# Mutating a helical minibinder against a Mycena Mug135-like domain

Target, the Mug135-like C-terminal domain-containing protein from Mycena: MSQVPPPWFQAWDQNSFQPLVAKVDTLAARMENGHRATGHQFPFAIVPFRDGSDPTAAPHALPALHTTDDIRQLTEAQSTQYCTNYGIVQQGDLVNRRRLIARHIGYARAL

Starting binder, 90 residues: NEEEEEEEEEEIEEEYEELEEELKDLQKAVDRMHDVPDRRIEKLTSNPDSSPSEEERFFRKMSKTVEKKQKALKRIEKKEEKAEKKERRA

In silico complex, binder last:
Amino acid sequence: MSQVPPPWFQAWDQNSFQPLVAKVDTLAARMENGHRATGHQFPFAIVPFRDGSDPTAAPHALPALHTTDDIRQLTEAQSTQYCTNYGIVQQGDLVNRRRLIARHIGYARAL
Amino acid sequence: NEEEEEEEEEEIEEEYEELEEELKDLQKAVDRMHDVPDRRIEKLTSNPDSSPSEEERFFRKMSKTVEKKQKALKRIEKKEEKAEKKERRA
Repeated sequence: MSQVPPPWFQAWDQNSFQPLVAKVDTLAARMENGHRATGHQFPFAIVPFRDGSDPTAAPHALPALHTTDDIRQLTEAQSTQYCTNYGIVQQGDLVNRRRLIARHIGYARAL
Repeated sequence: NEEEEEEEEEEIEEEYEELEEELKDLQKAVDRMHDVPDRRIEKLTSNPDSSPSEEERFFRKMSKTVEKKQKALKRIEKKEEKAEKKERRA
């Protein structure tokens, strides 16, 4: 027998609880990445987008950002998608967008 | 002044350690919230005697709990932002 949660639970889950989970997971991943230097020895954890989705999974299918080299290899289109989904106000050129993305995922040093 | 720079760096590291502890506590609390609704919903939906007022009370309690955790998260986010700005300046 299948169990379907009441409508108020589904609304609470989707509109209140899951957004909280996404924000907590995002902050946790960013802080972990701050301890991983360039990511070459300990790969950066994937930082979810604001809606909780995985940047590397469909439909985004963006390259994983495990090291600073991965960030440096982002193309114009990929960097734009990362900035849009992270809520980063795009400023300047590709180099600056990569720098802003790195900072967002926890790499606060110069790229 | 090297001595002042070293002290500031130590303060920043302590702030990050405190933030990480606070964040881990929040993650645990949020994880427990994930488990509690599933069990309670099973009880409420499997019990024909349960009343709508019991469901409404549970919903309000869960909504208040989310609000408390959102406040805790915002406080942590503000502390992390301040720590990041200190690290950038140092």

The site ran along a helical stretch of the target, from Pro6 and the aromatic Trp8, Phe9, Trp12 and Phe17, through Leu20, Val24, Leu27 and Met31, to His35. Target Arg30, Arg99, Arg103 and Arg109 formed a basic region at the far end. The binder laid two helices along this surface.

All structures and changes in binding came from computation, not measurement. Each candidate was built on the best design so far, the incumbent, and compared with it.

## Arg88 to Tyr

The Arg88 to Tyr candidate was scored against the starting design, and its predicted binding was judged equivalent. Late in the binder's second helix, Arg88 had sat near the like charge of target Arg103. Tyrosine packed against that arginine and target Ala108 and hydrogen-bonded to the Ala108 backbone, without evident benefit.

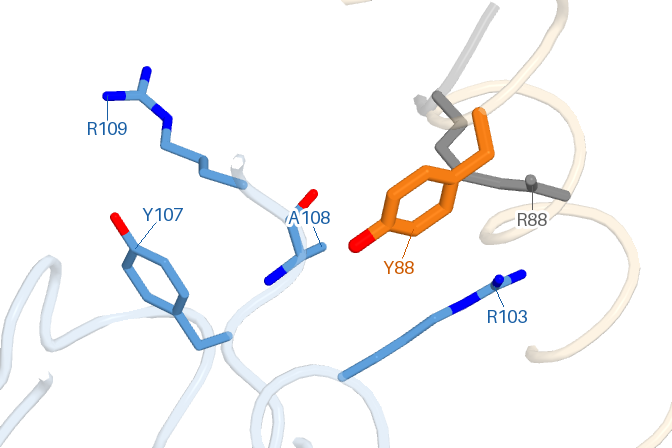
Binder Arg88 (old side chain, gray) to Tyr (new, orange), with target Arg103, Ala108 and Arg109 (blue). Here and below, any dashes link polar atoms that lie close in one sampled model; the text counts only contacts that most of the models share.

## Glu84 to Gln

With Glu84 to Gln in place, the target was predicted to be engaged better than by the incumbent. One turn before position 88, the glutamate had only grazed target Arg103. Glutamine hydrogen-bonded to that residue's backbone and rested on target Ala108. A neutral amide, which can donate a hydrogen bond, probably suited this spot better than a carboxylate. The mutation was carried forward.

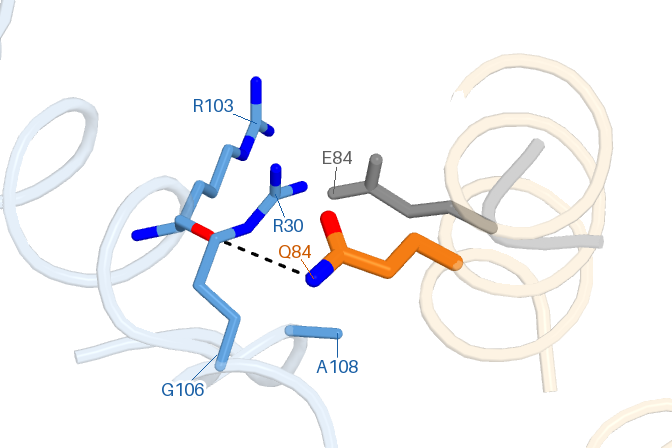
Binder Glu84 to Gln, with target Arg103, Gly106 and Ala108.

## Met62 to Tyr

The Met62 to Tyr candidate was expected to bind about as well as the incumbent. From the second helix, methionine had contacted target Trp12. The larger ring also reached target Trp8 and Phe9, but the wider aromatic contact brought no advantage.

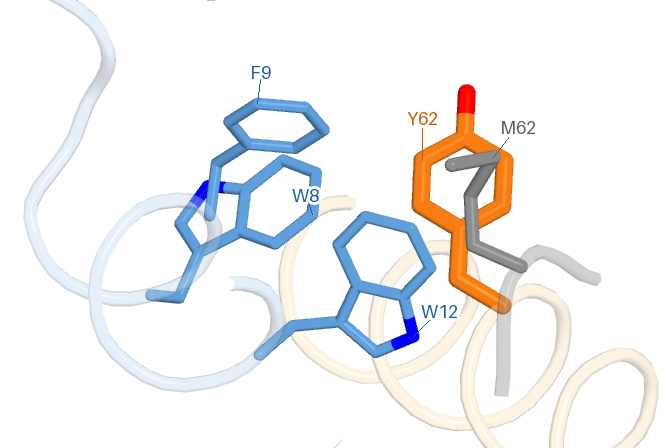
Binder Met62 to Tyr, with target Trp8, Phe9 and Trp12.

## Glu42 to Gln and Glu80 to Gln

Predicted binding for Glu42 to Gln with Glu80 to Gln was judged level with the incumbent's. Position 42, in the first helix, made no steady contact in either form. Gln80, in the second, still lay against target Leu27 and Met31 but gave up the salt bridge to target Arg30, which therefore appeared dispensable.

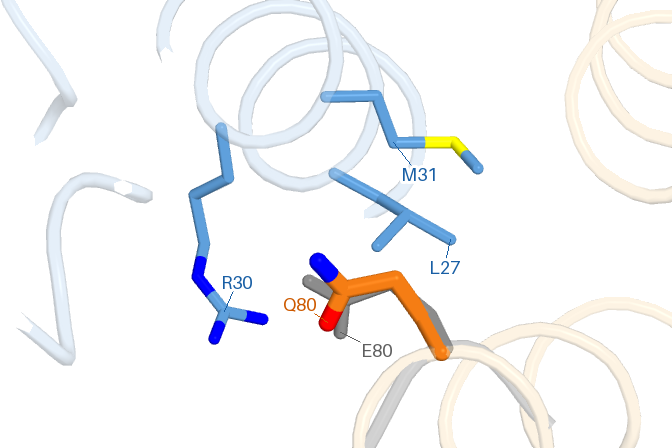
Binder Glu80 to Gln, with target Leu27, Arg30 and Met31.

## Arg88 to Ser

With Arg88 to Ser, modelled engagement of the target matched the incumbent's. The short serine shed the positive charge and most of arginine's contact with target Arg103 and Ala108. As with tyrosine, removing the like charge did not suffice for a gain.

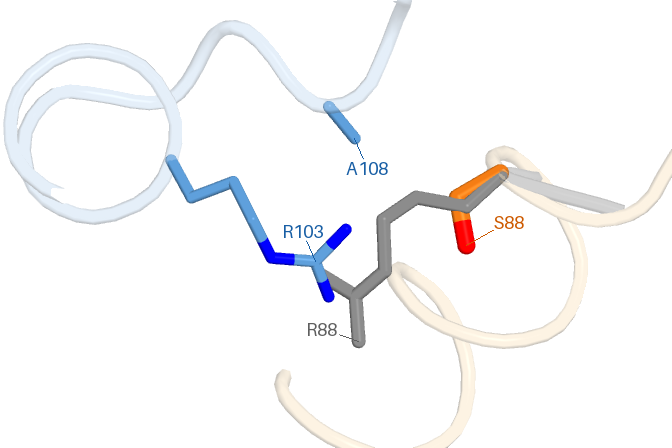
Binder Arg88 to Ser, with target Arg103 and Ala108.

## Glu20 to Tyr, Phe59 to Ile, Met62 to Arg and Ala90 to Leu

This candidate was predicted to bind about as avidly as the incumbent. In the first helix, Tyr20 kept contact with target Met31 but lost glutamate's hydrogen bond to His35. Ile59 still met target Trp8 and Trp12, and Arg62 still met Trp12, suggesting that the tryptophans accepted varied partners. The terminal Leu90 found no steady contact.

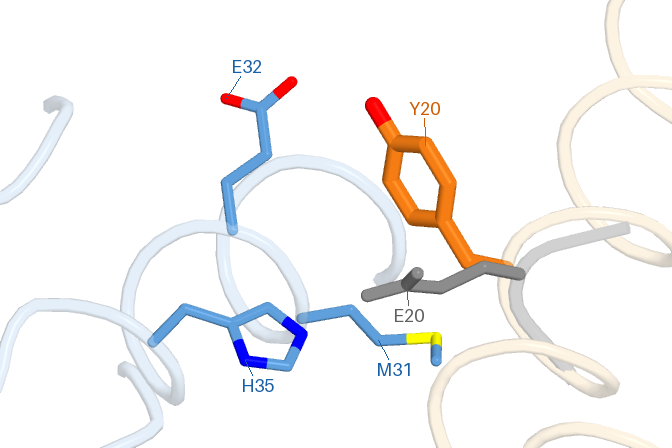
Binder Glu20 to Tyr, with target Met31, Glu32 and His35.

## Gln84 to Met and Glu87 to Ala

Computed binding for Gln84 to Met with Glu87 to Ala was judged equivalent to the incumbent's. Met84 stayed on target Ala108 without the hydrogen bond to Arg103, while Ala87 lost its contacts with target Ala108 and Arg109. The earlier gain at position 84 may thus have owed more to a neutral side chain against Ala108 than to the hydrogen bond.

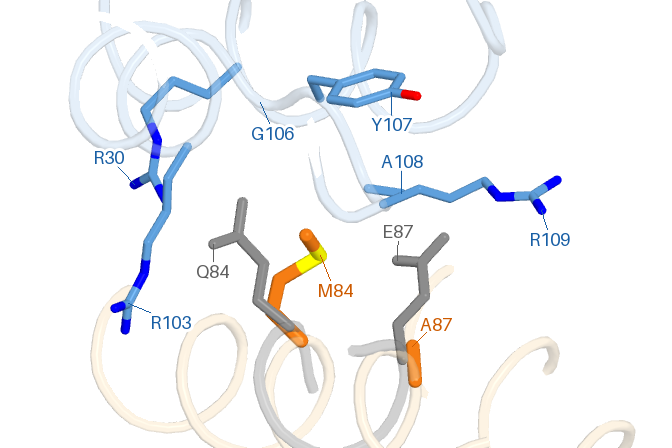
Binder Gln84 to Met and Glu87 to Ala, with target Arg103, Ala108 and Arg109.

## His34 to Phe

With His34 to Phe in place, the target was predicted to be engaged less well than by the incumbent. Both rings packed from the first helix against target Phe17. Elsewhere, binder Val66 lost contact with Phe17, and binder Gln84 and Arg88 with target Ala108. Equivalent candidates had shown such losses too, so the contacts did not clearly explain the decline.

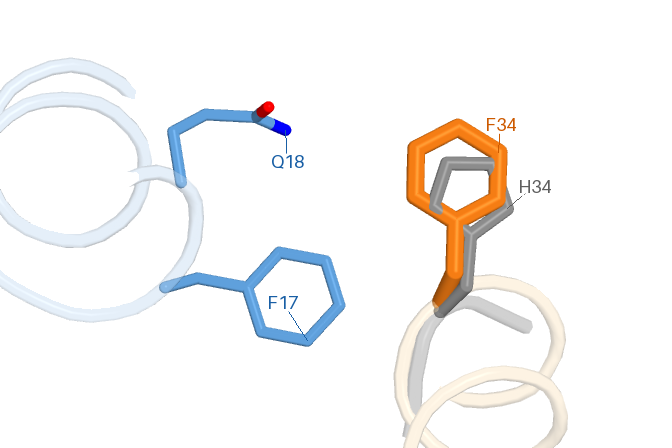
Binder His34 to Phe, with target Phe17 and Gln18.

## Thr45 to Val, Met62 to Gln, Thr65 to Phe and Ala90 to Leu

This candidate was expected to bind about as well as the incumbent. At the end of the first helix, Val45 stayed on target Pro6 but lacked threonine's hydrogen bond to Gln3. Gln62 retained packing with target Trp12. Phe65 and Leu90 only brushed target Phe17 and Arg109, respectively, so their added bulk buried little.

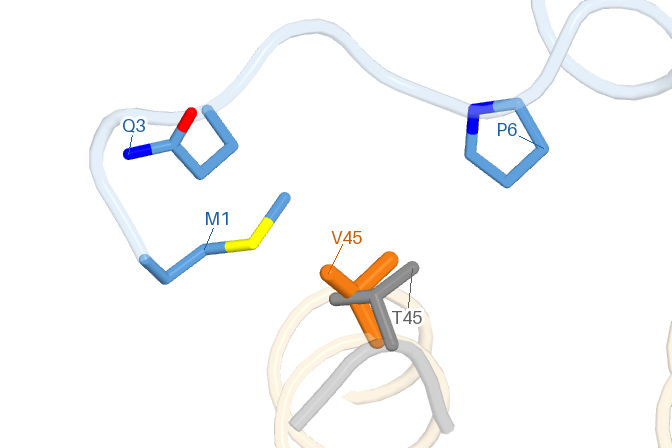
Binder Thr45 to Val, with target Gln3 and Pro6.

## Phe59 to Arg and Glu80 to Phe

Scored against the incumbent, Phe59 to Arg with Glu80 to Phe was judged better in predicted binding. Arg59 kept contact with target Trp8 but not Trp12. Phe80 traded the salt bridge for packing against target Arg30, alongside Leu27 and Met31. Glutamine at position 80 had brought no gain, so a ring covering this largely nonpolar patch was a plausible cause, although neither mutation was tested alone. Both were carried forward.

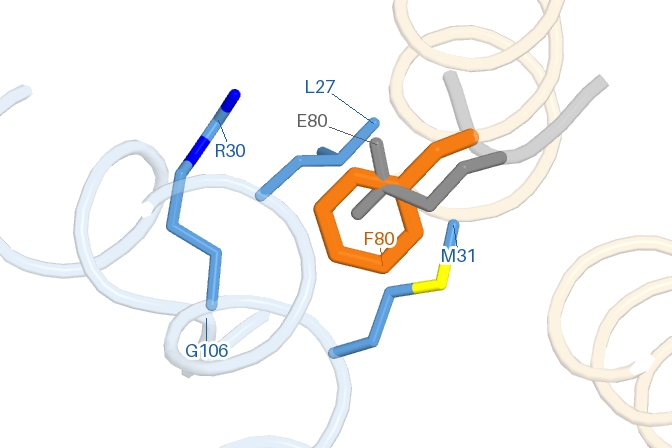
Binder Glu80 to Phe, with target Leu27, Arg30 and Met31.

## Asp38 to Glu, Ile41 to Met, Arg59 to Lys and Glu77 to Lys

With these mutations, modelled engagement was worse than the incumbent's. The binder adopted a different pose, in which none of the new residues touched the target steadily. Previously, Asp38 had grazed target Phe9, Ile41 had packed on Pro6, Trp8 and Phe9, and Arg59 had met Trp8. Binder Glu77 had paired with target Arg30, so its charge reversal may have contributed, but no single cause could be assigned.

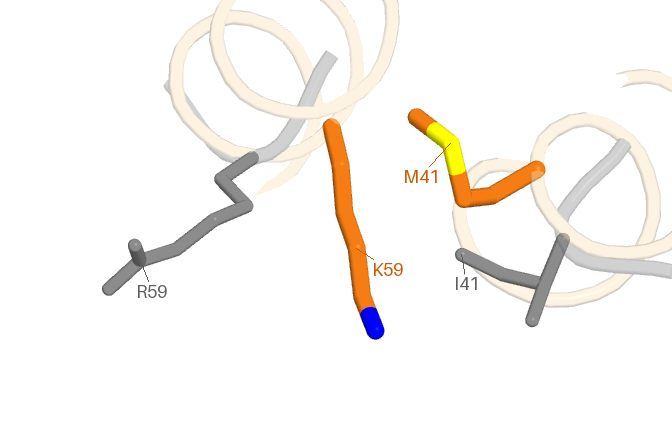
Binder Ile41 to Met and Arg59 to Lys, with the old binder laid onto the new pose and no target residue close enough to draw.

## Gln84 to Leu and Glu87 to Asp

The Gln84 to Leu, Glu87 to Asp candidate was predicted to bind about as avidly as the incumbent. Leu84 replaced the hydrogen bond with packing on target Arg103, Gly106 and Ala108, again consistent with a preference for a neutral residue. The shorter Asp87 stayed on Ala108 but lost the salt bridge to target Arg109.

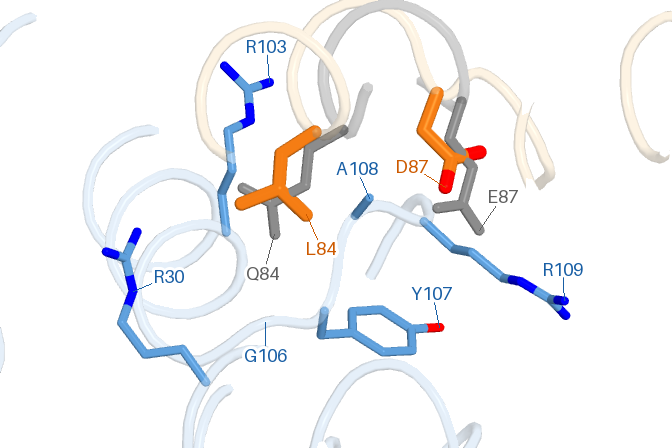
Binder Gln84 to Leu and Glu87 to Asp, with target Arg103, Gly106, Ala108 and Arg109.

## Ile41 to Val and Val66 to Asn

Predicted binding for Ile41 to Val with Val66 to Asn was judged equivalent to the incumbent's. Val41 preserved the contacts with target Pro6, Trp8 and Phe9 and added Pro5. Midway along the second helix, Asn66 exchanged packing on target Trp12 for a hydrogen bond to the Ser16 backbone.

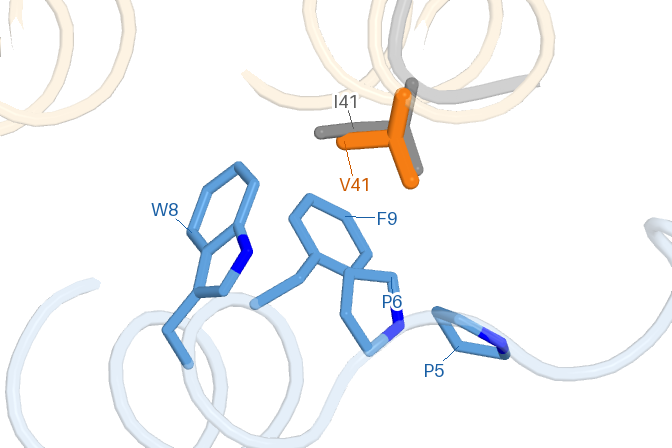
Binder Ile41 to Val, with target Pro5, Pro6, Trp8 and Phe9.

## Glu20 to Tyr, Leu23 to Trp, Ile41 to Glu and Leu73 to Asp

With this set in place, the target was predicted to be engaged less well than by the incumbent. Tyr20 lost the hydrogen bond to target His35, and Trp23 merely matched leucine's contacts with target Leu27, Ala28 and Met31. Glu41 lost target Trp8, while Asp73 kept target Lys23 and Val24 but lost Leu27. Placing carboxylates against nonpolar surface, where shedding water is costly, was a plausible but unisolated cause.

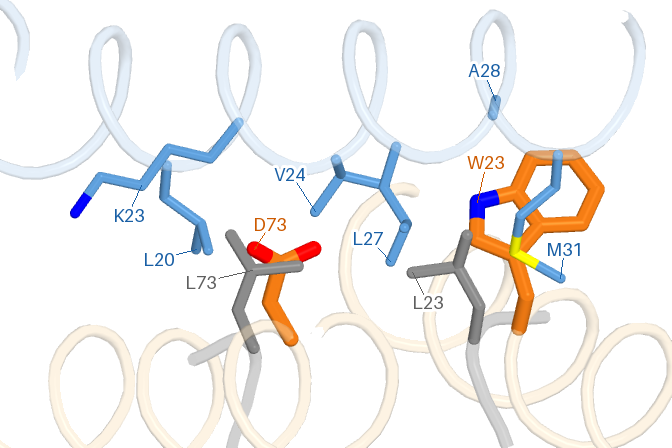
Binder Leu23 to Trp and Leu73 to Asp, with target Lys23, Val24, Leu27, Ala28 and Met31.

## Pro37 to Lys, Val66 to Met, Arg88 to Glu and Ala90 to Leu

This candidate was expected to bind more avidly than the incumbent. Pro37, within the first helix, had touched only target Phe9. Lysine also reached Phe17 and formed a salt bridge with Asp13, and may have suited the helix better. Met66 extended valine's contacts with target Trp12 and Ser16 to Phe17 and Leu20.

Glu88 formed salt bridges with target Arg99 and Arg103, an attraction that neither tyrosine nor serine could supply, and its backbone hydrogen-bonded to that of Ala108. Leu90 only brushed target Arg109. The gain could not be apportioned, and all these mutations were carried forward.

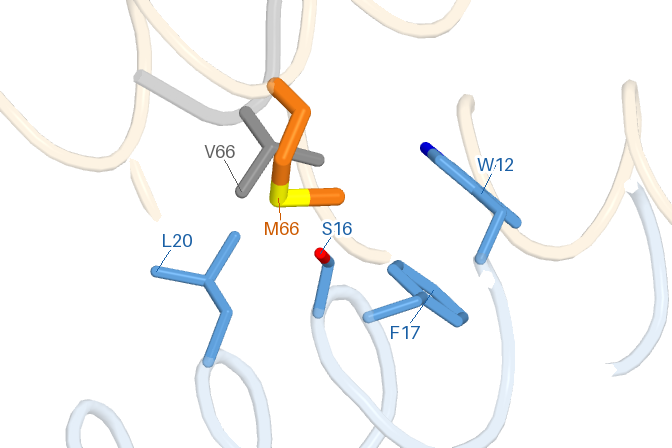
Binder Val66 to Met, with target Trp12, Ser16, Phe17 and Leu20.

## Arg40 to Asn and Leu44 to Ile

Computed binding for Arg40 to Asn with Leu44 to Ile was judged level with the incumbent's. Late in the first helix, Asn40 lost contact with target Phe9 and Ile44 with Pro5. Binder Ile41 picked up target Pro5 and Pro6, perhaps compensating.

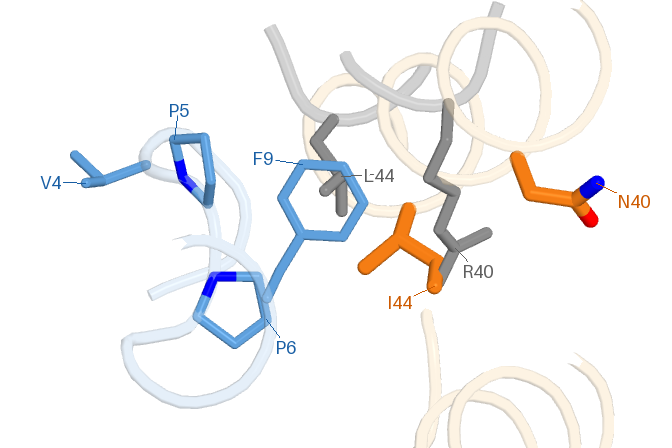
Binder Leu44 to Ile and Arg40 to Asn, with target Pro5, Pro6 and Phe9.

## The resulting design

The best design carried Pro37 to Lys, Phe59 to Arg, Val66 to Met, Glu80 to Phe, Glu84 to Gln, Arg88 to Glu and Ala90 to Leu. It was predicted to bind far better than the starting design, with a confidently modelled interface.

Final binder: NEEEEEEEEEEIEEEYEELEEELKDLQKAVDRMHDVKDRRIEKLTSNPDSSPSEEERFRRKMSKTMEKKQKALKRIEKKFEKAQKKEERL

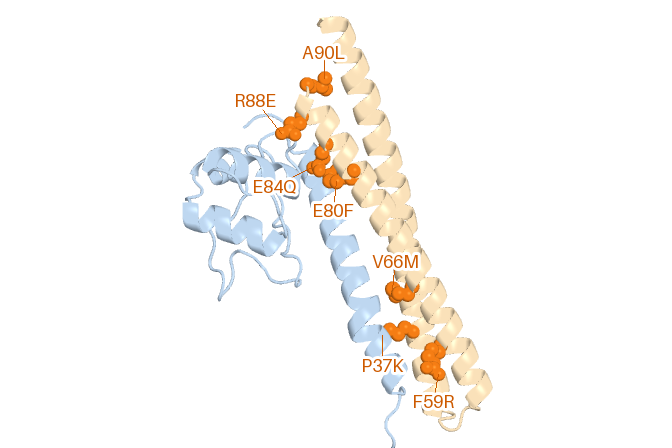
The final complex, with the target pale blue, the binder pale orange and side chains that differ from the start as orange spheres.

## What the target wants from a binder

The predictions favored nonpolar cover along the target helix: binder Ile41 or Val41 at target Phe9, Met66 across Trp12, Phe17 and Leu20, Leu23 and Leu73 around Val24 and Leu27, and Phe80 over Leu27, Arg30 and Met31. They also favored complementary charges at the margins, with binder Lys37 facing target Asp13 and Glu88 facing Arg99 and Arg103. Binder position 84 was best kept neutral against target Ala108, while position 62 tolerated varied side chains. Only the gain at position 84 was isolated by a single mutation.

The predictions disfavored phenylalanine in place of binder His34. Less certainly, they argued against carboxylates at binder positions 41 and 73 and a positive charge at position 77, beside target Arg30. Extra contacts alone did not reliably improve predicted binding.